Side-chain choices for a minibinder against a CheW-like domain

The site poses a problem of mixed chemistry. Valines, an isoleucine and prolines offer a nonpolar surface, but charged side chains and loop backbone lie close by, so a binder has to cover the greasy parts without leaving polar groups stranded. The target is a CheW-like domain-containing protein from Ferroacidibacillus organovorans, and the binder is a helical protein of 63 residues.

Target sequence: MKCVTFRLGTEVYGLPVDAVRSIERLAKIRAVPCSPPHVLGIMNLRGVVTSVSDLHTVFSMEKCEQTEESRLLILADTAFLIDEALDVLDVNVEDIRAQEGQPEVISGVLQHSKDLIAILSPEQLVEQL

Starting binder: PSEEEREEEARRFFLIFMEALRELGFDVDEDDEDEFYELFREQGGDYGRLIEILINLFRERNQ

Predicted starting complex, target first:
């Protein structure tokens, strides 16, 4: 299967390519009051109002500064801020290994080259919002 | 807080959301504001989900 890989801090994550509608550059984001902690605000994605969430907060990681490498992963009706988009990889599903005590949002872990990639469940990721 | 204080806070939150939409380039007319405000008021004590409701309502209106 093909996976979109991306970086959050020093960690590498993957999502099935079919779950990612597009990868966008940062756009203007406006914070709105009373939003959940993981929501950065709203944006205009080609005429469609879209909420933007920070995956660092979703995974209880320290937030990182936005840079020129920052991107938005578009899944269904929600955008996720990531630190860097990486390669699309062809992976054998058999190489993805479940780990004891893993969160439901993580389907398994894959060793690729020198990186340990956490493969996410798109359904569980959206459900946690 | 009194009912009057809650109403003022609700109106203030709502106006900030409407301004954010306008700053992002969305067209928000006065009739849409009144409708959005009534929906916002009905959510009273759970503002956390109101953003999702307002986003969905606005998308439906601007199909």

Every binding verdict here is computed from a predicted structure, and neither the structures nor the outcomes have been measured. Each mutant is compared with the parent, meaning the best design up to that point, which is initially the starting binder. All swaps are in the binder.

1. F17K comes out far behind in the prediction. In the parent, Phe17 on binder helix 1 rests against target Val32 and Ile42. The mutant cannot be placed reliably on the target, so its contacts are unknown. The likely trouble is that a charged amine replaces a ring in a nonpolar spot with nothing to compensate for the charge. Phe17 stays.

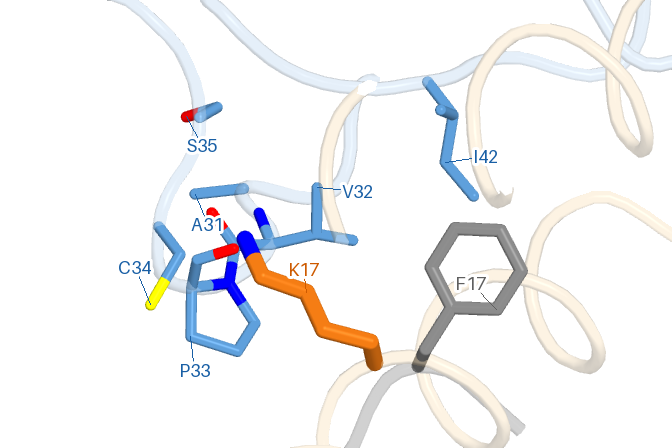
F17K, with the mutant laid onto the parent's pose near target Val32 and Ile42, showing the old side chain in gray, the new one in orange and target residues in blue. Here and below, any dashes link polar atoms that lie close in one sampled model; the description keeps to bonds found in a majority of the models.

2. With E23K, computed binding goes down. Binder Glu23, on helix 1, forms a salt bridge with target Arg30 and a backbone hydrogen bond to target Lys28. Lysine loses both and puts a positive charge beside that arginine. Turning attraction into repulsion plausibly explains the drop, and the parent is kept.

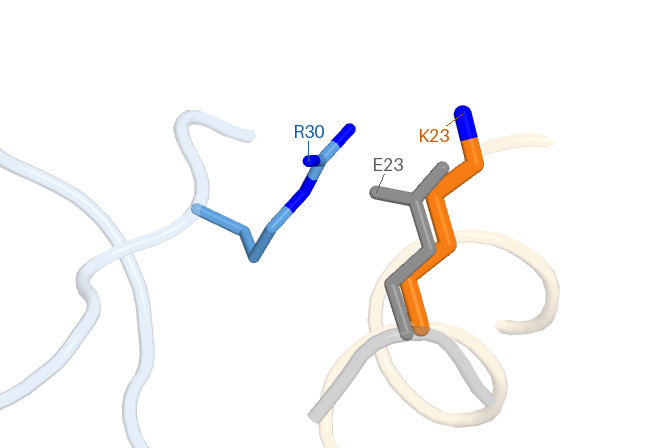
E23K beside target Arg30.

3. F26Y/I55V is expected to be a much weaker binder. The parent's loop residue Phe26 lies across target Asn44, Gly47, Val48 and Val49, while its Ile55, on helix 3, meets target Ile42, Val49 and Ser51. The mutant yields no trustworthy pose. An added hydroxyl could be hard to bury, and valine could leave a gap, but the two effects cannot be separated. Neither swap is retained.

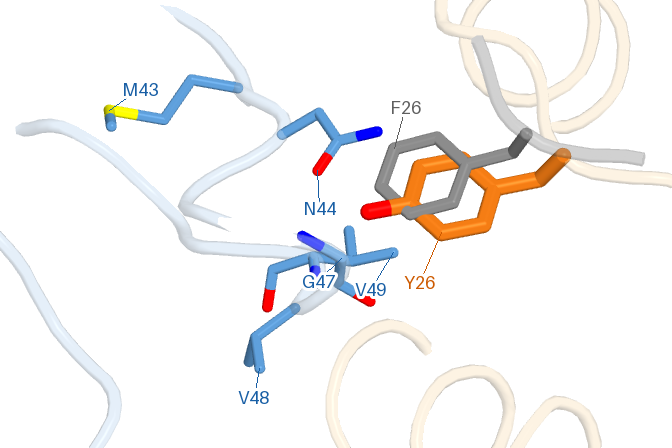
The F26Y swap near target Met43, Asn44, Gly47, Val48 and Val49.

4. For I16H, predicted binding is improved. Old and new side chains both lean on target Pro33 from helix 1, so the differences lie elsewhere. Binder Phe13 gains target Val32 and binder Ala20 gains target Ile42, while binder Tyr47 and Ile51 ease away from the target loop spanning Val32 to Ser35. Helix 1 may be seating a little better, though the contacts do not single out a cause. This mutant becomes the parent.

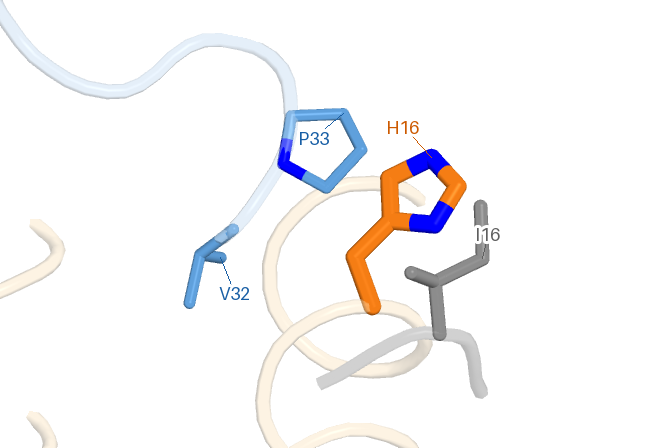
I16H next to target Val32 and Pro33.

5. I51R is expected to reduce affinity sharply. Binder Ile51, on helix 3, only grazes target Val32, Ser35, Val39 and Ile42. Arginine reaches target Val32 and Pro36 and hydrogen-bonds to the backbone of target Cys34. That looks like more contact, but the cost of putting a large charged group into mostly nonpolar surroundings probably outweighs it. The swap is dropped.

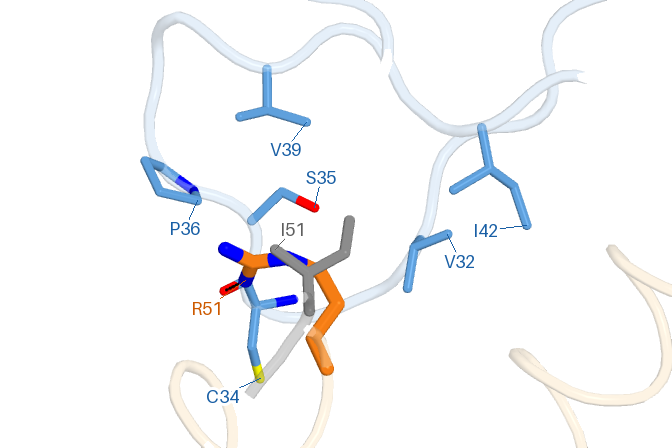
I51R among target Val32, Cys34, Ser35, Pro36, Val39 and Ile42.

6. Y47K comes out ahead in the prediction. Neither tyrosine nor lysine at this helix 3 position holds a lasting contact with the target in this background. The one visible gain is that binder Ile51 settles against target Val32 again, which does little to explain the result. Lys47 joins His16 in the new parent.

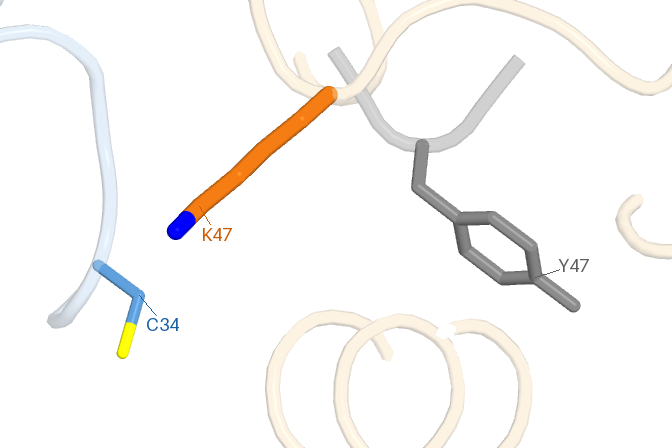
Y47K in the vicinity of target Cys34.

7. When I51R is made in the Lys47 parent, computed binding goes down steeply. Binder Ile51 touches target Val32 and Ile42, and arginine keeps only Val32. Binder Lys47 picks up target Cys34, but binder Phe13, Ala20 and Ile55 lose target Val32, Ile42 and Ser51, respectively. Those scattered losses suggest that the arginine disturbs the surrounding fit. Ile51 remains.

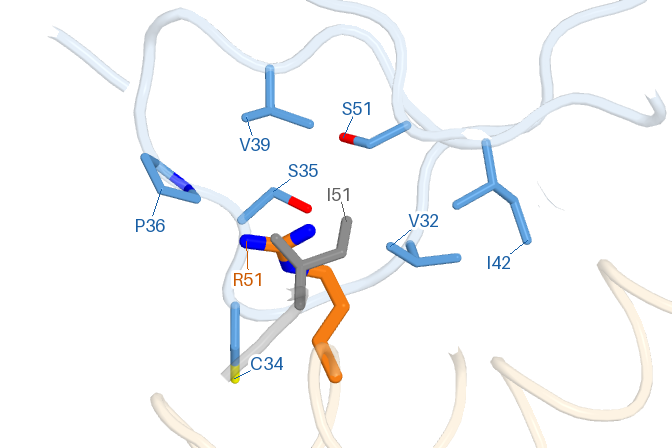
I51R in the Lys47 background, with target Val32, Pro36, Ile42 and Ser51 among the residues drawn.

8. For F17A/R59K, predicted binding is greatly reduced. Alanine hardly reaches target Val32 and gives up the hold that binder Phe17 had on target Ile42, which binder Ile51 and Ile55 also lose. On helix 3, Lys59 makes a salt bridge with target Asp77, replacing Arg59's contact with target Val48 and its hydrogen bond to the target Val49 backbone. A hole where the ring sat would fit the F17K result, but either swap could contribute. Both are discarded.

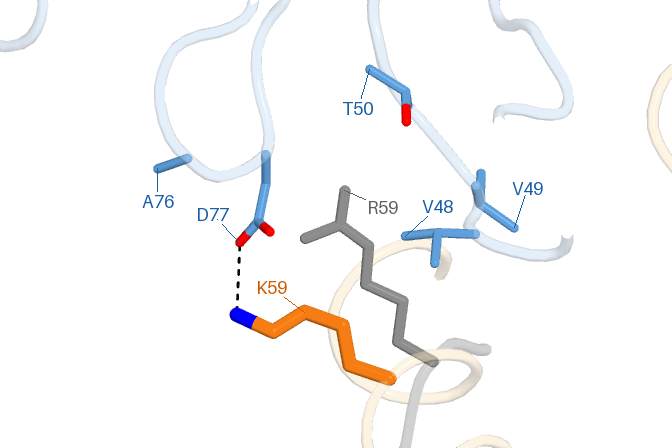
The R59K swap near target Val48, Val49, Thr50, Ala76 and Asp77.

9. E52K leaves predicted binding essentially unchanged. Binder Glu52, on helix 3, just brushes target Leu129. Lysine lies against that leucine, forms a salt bridge with target Asp77, and hydrogen-bonds to target Thr78 and the backbone of target Val126 and Leu129. Meanwhile binder Ile55 loses target Ile42. The new polar bonds may simply repay the cost of shedding water. The parent stays as it is.

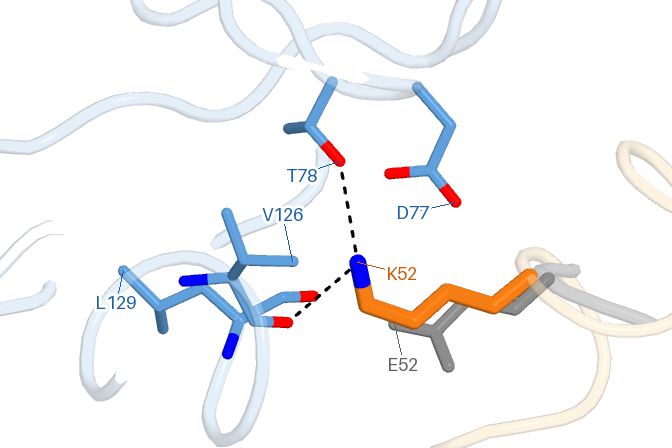
E52K with target Asp77, Thr78, Val126 and Leu129.

10. R59Y is expected to be a weaker binder. Tyrosine keeps the hydrogen bond that binder Arg59 makes to the target Val49 backbone, but rests on Val49 instead of target Val48. Binder Lys47 gains target Cys34 and Pro36, while binder Ile51 lets go of target Val32 and Ile42. The ring may shift helix 3, and it also removes a positive charge near target Asp77. Arg59 is kept.

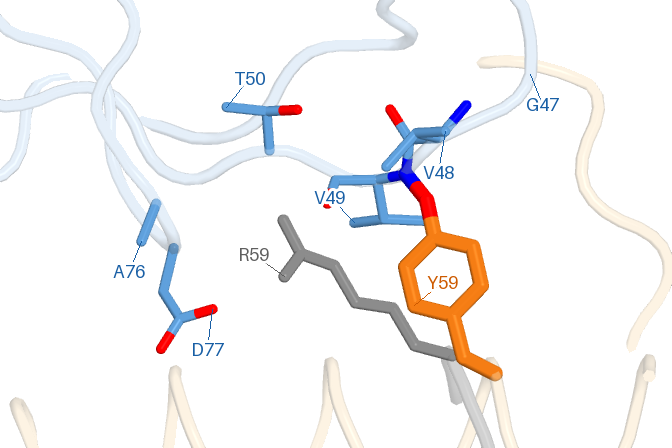
R59Y alongside target Val48, Val49, Thr50 and Asp77.

11. A20G/F26N falls far behind in the prediction. Binder Ala20, on helix 1, had its methyl against target Ile42, and glycine scarcely reaches it. Asn26 only skims target Val49, where Phe26 covered Asn44 and Gly47 through Val49 of the target. Binder Phe17 and Leu21 also lose target Val32 and Ile42, respectively. Both swaps remove nonpolar surface, and glycine may loosen the helix, so the blame cannot be assigned to one. Neither is carried forward.

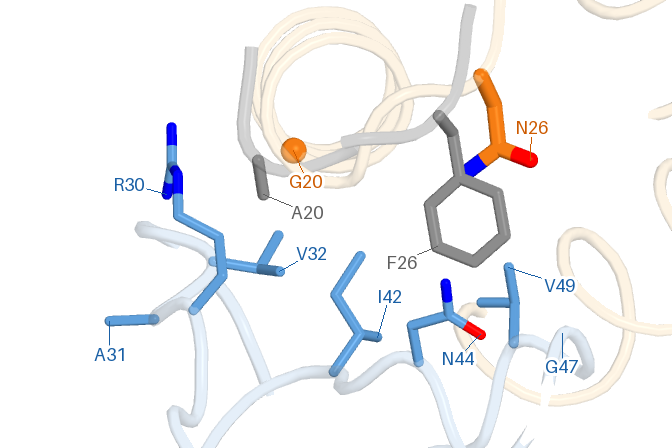
A20G and F26N facing target Arg30, Ile42, Asn44, Gly47 and Val49.

12. R59Q is expected to reduce affinity. Glutamine preserves the hydrogen bond to the target Val49 backbone but loses Arg59's contact with target Val48, and binder Ile55 slips off target Ile42. Tyrosine kept the same bond and also fell behind, so that bond alone seems insufficient. Arginine's reach, its charge or both probably matter, and it stays.

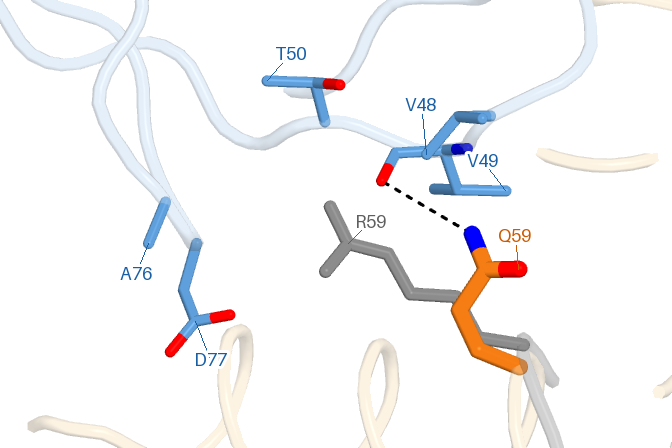
R59Q near target Val48, Val49 and Asp77.

13. With E23D, computed binding holds about level. The shorter acid still touches target Arg30 and has a backbone hydrogen bond to target Lys28, though binder Glu23's salt bridge to Arg30 is gone. Together with E23K, this suggests that a compatible charge matters more here than an exact ion pair. The parent retains glutamate.

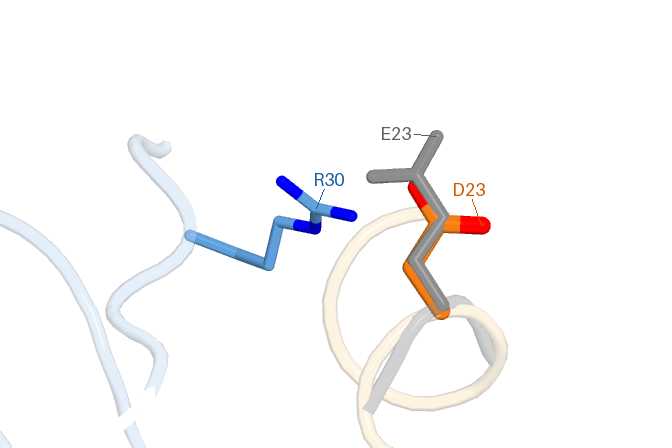
E23D beside target Arg30.

14. For L21F, predicted binding is reduced. Binder Leu21, on helix 1, bridges target Ile42 and Val49, whereas phenylalanine touches only Val49. Binder Ile51 loses target Ile42 as well, and binder Glu52 ends up near the like charge of target Asp77. The larger, flat ring apparently fits worse despite being nonpolar, so leucine is kept.

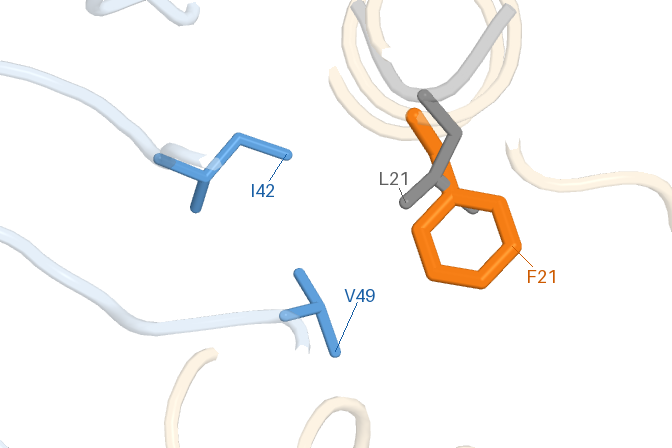
L21F next to target Ile42 and Val49.

15. L24V comes out about even in the prediction. Binder Leu24, on helix 1, meets target Lys28, Arg30, Ile42 and Met43. Valine gives up Lys28 and Ile42, keeps the other two and touches target Asn44. The backbone hydrogen bond to Asn44 survives, which may help explain why a smaller side chain is tolerated. Leu24 stays in the parent.

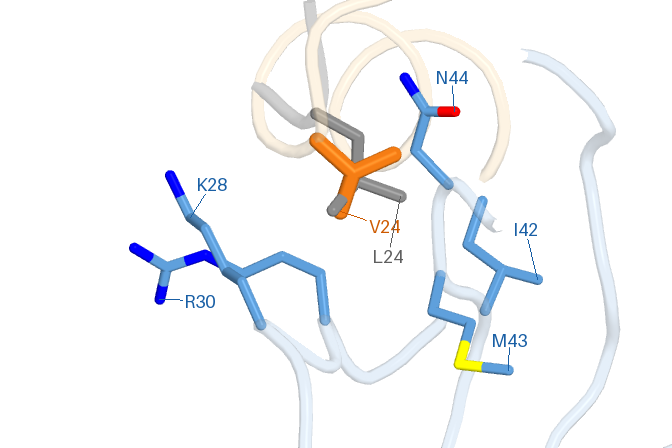
L24V among target Lys28, Arg30, Ile42, Met43 and Asn44.

16. F13Y/E52K is expected to enhance affinity. On helix 1, tyrosine keeps Phe13's contacts with target Val32, Cys34 and Ser35, adds target Pro33 and hydrogen-bonds to Ser35. Binder Lys52 again pairs with target Asp77 and bonds to the backbone of target Val126 and Leu129, and binder Arg49 now reaches the backbone of target Glu127. The gain comes even though binder Ile51 and Ile55 lose target Ile42. E52K alone was neutral in the same parent, which points to Tyr13, but whether it needs Lys52 is untested. Both swaps enter the new parent.

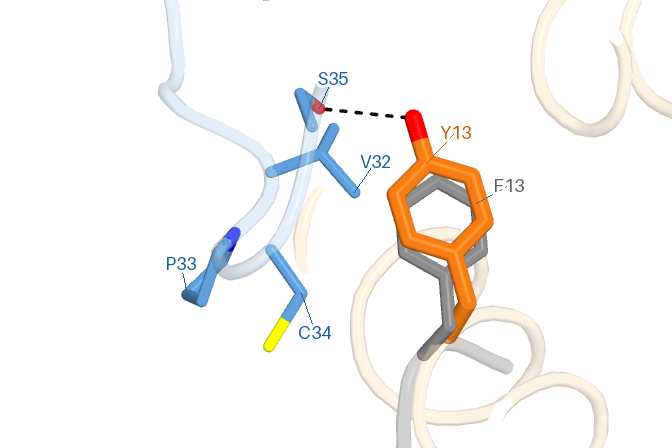
The F13Y swap beside target Val32, Pro33, Cys34 and Ser35.

17. With L21I/I51R, computed binding goes down. Binder Ile21 touches target Ile42 and Val49 just as leucine did. Binder Ile51 had been resting on target Ser51, and arginine instead hydrogen-bonds to that serine and the target Leu129 backbone while touching target Val39. Binder Arg49 loses its bond to target Glu127, and binder Tyr13 loses target Pro33. The earlier I51R results make arginine the likelier cause, although L21I is not tested alone. The parent is kept.

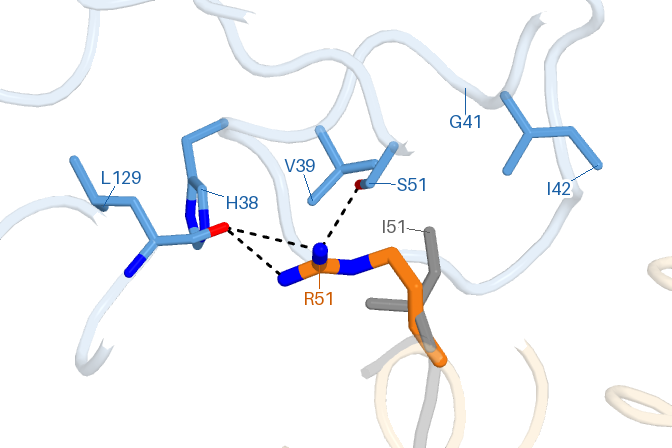
The I51R swap with target Val39, Ile42, Ser51 and Leu129.

18. H16Y/F17L is expected to be a far weaker binder. Binder Tyr16 keeps histidine's contact with target Pro33 and adds a hydrogen bond to the target Ala31 backbone. Binder Leu17 holds target Val32 but no longer reaches target Ile42, and binder Tyr13 comes off target Cys34 and Ser35, losing its hydrogen bond. Losing the Phe17 ring is a plausible cause, in line with the other swaps there, but Tyr16 could share responsibility. Neither is adopted.

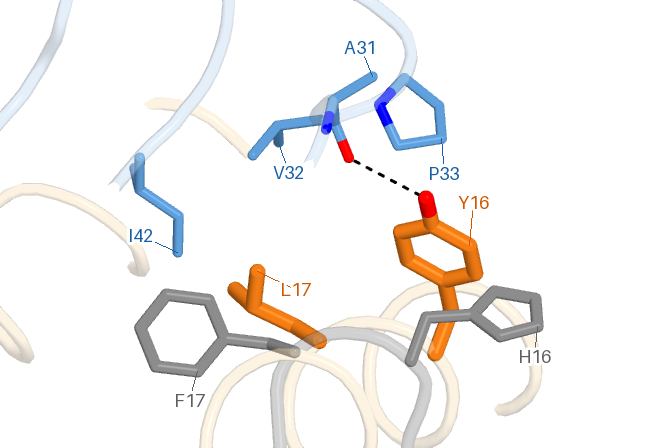
H16Y and F17L near target Ala31, Val32, Pro33 and Ile42, with the parent laid onto the mutant's pose.

The best design overall is mutant 16, which carries F13Y/I16H/Y47K/E52K relative to the start. It is expected to be a much stronger binder than the starting design, and its interface is modelled with confidence.

Final binder: PSEEEREEEARRYFLHFMEALRELGFDVDEDDEDEFYELFREQGGDKGRLIKILINLFRERNQ

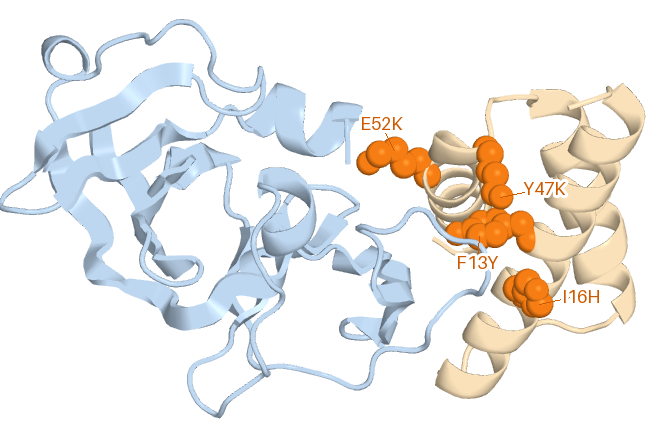
The whole final complex, with the target in pale blue, the binder in pale orange and side chains that differ from the start as orange spheres.

For this target, the predictions favor a closely fitted nonpolar center over target Val32, Ile42 and Val49. The binder supplies it with Phe17, Ala20, Leu21 and Phe26, backed by Ile55 and Phe58. Phenylalanine is favored at binder position 17 and leucine over phenylalanine at 21, while 24 accepts leucine or valine. The support for Ala20, Phe26 and Ile55 comes from double swaps, and Phe58 is never varied.

Around that center, the predictions favor polar groups with suitable partners. On the binder, that means an acid at 23 facing target Arg30, arginine at 59 along target Val48 and Val49, and histidine at 16 against target Pro33. It also means tyrosine at 13 bonding to target Ser35, in combination with lysine at 52 pairing with target Asp77. Lysine is preferred to tyrosine at binder position 47, for reasons the contacts leave open.

The predictions argue against a charge at binder position 17, arginine at 51, lysine at 23, and trimming the central side chains. They also caution against judging a swap by its new hydrogen bonds or salt bridges, since several mutants gain these and still come out level or behind.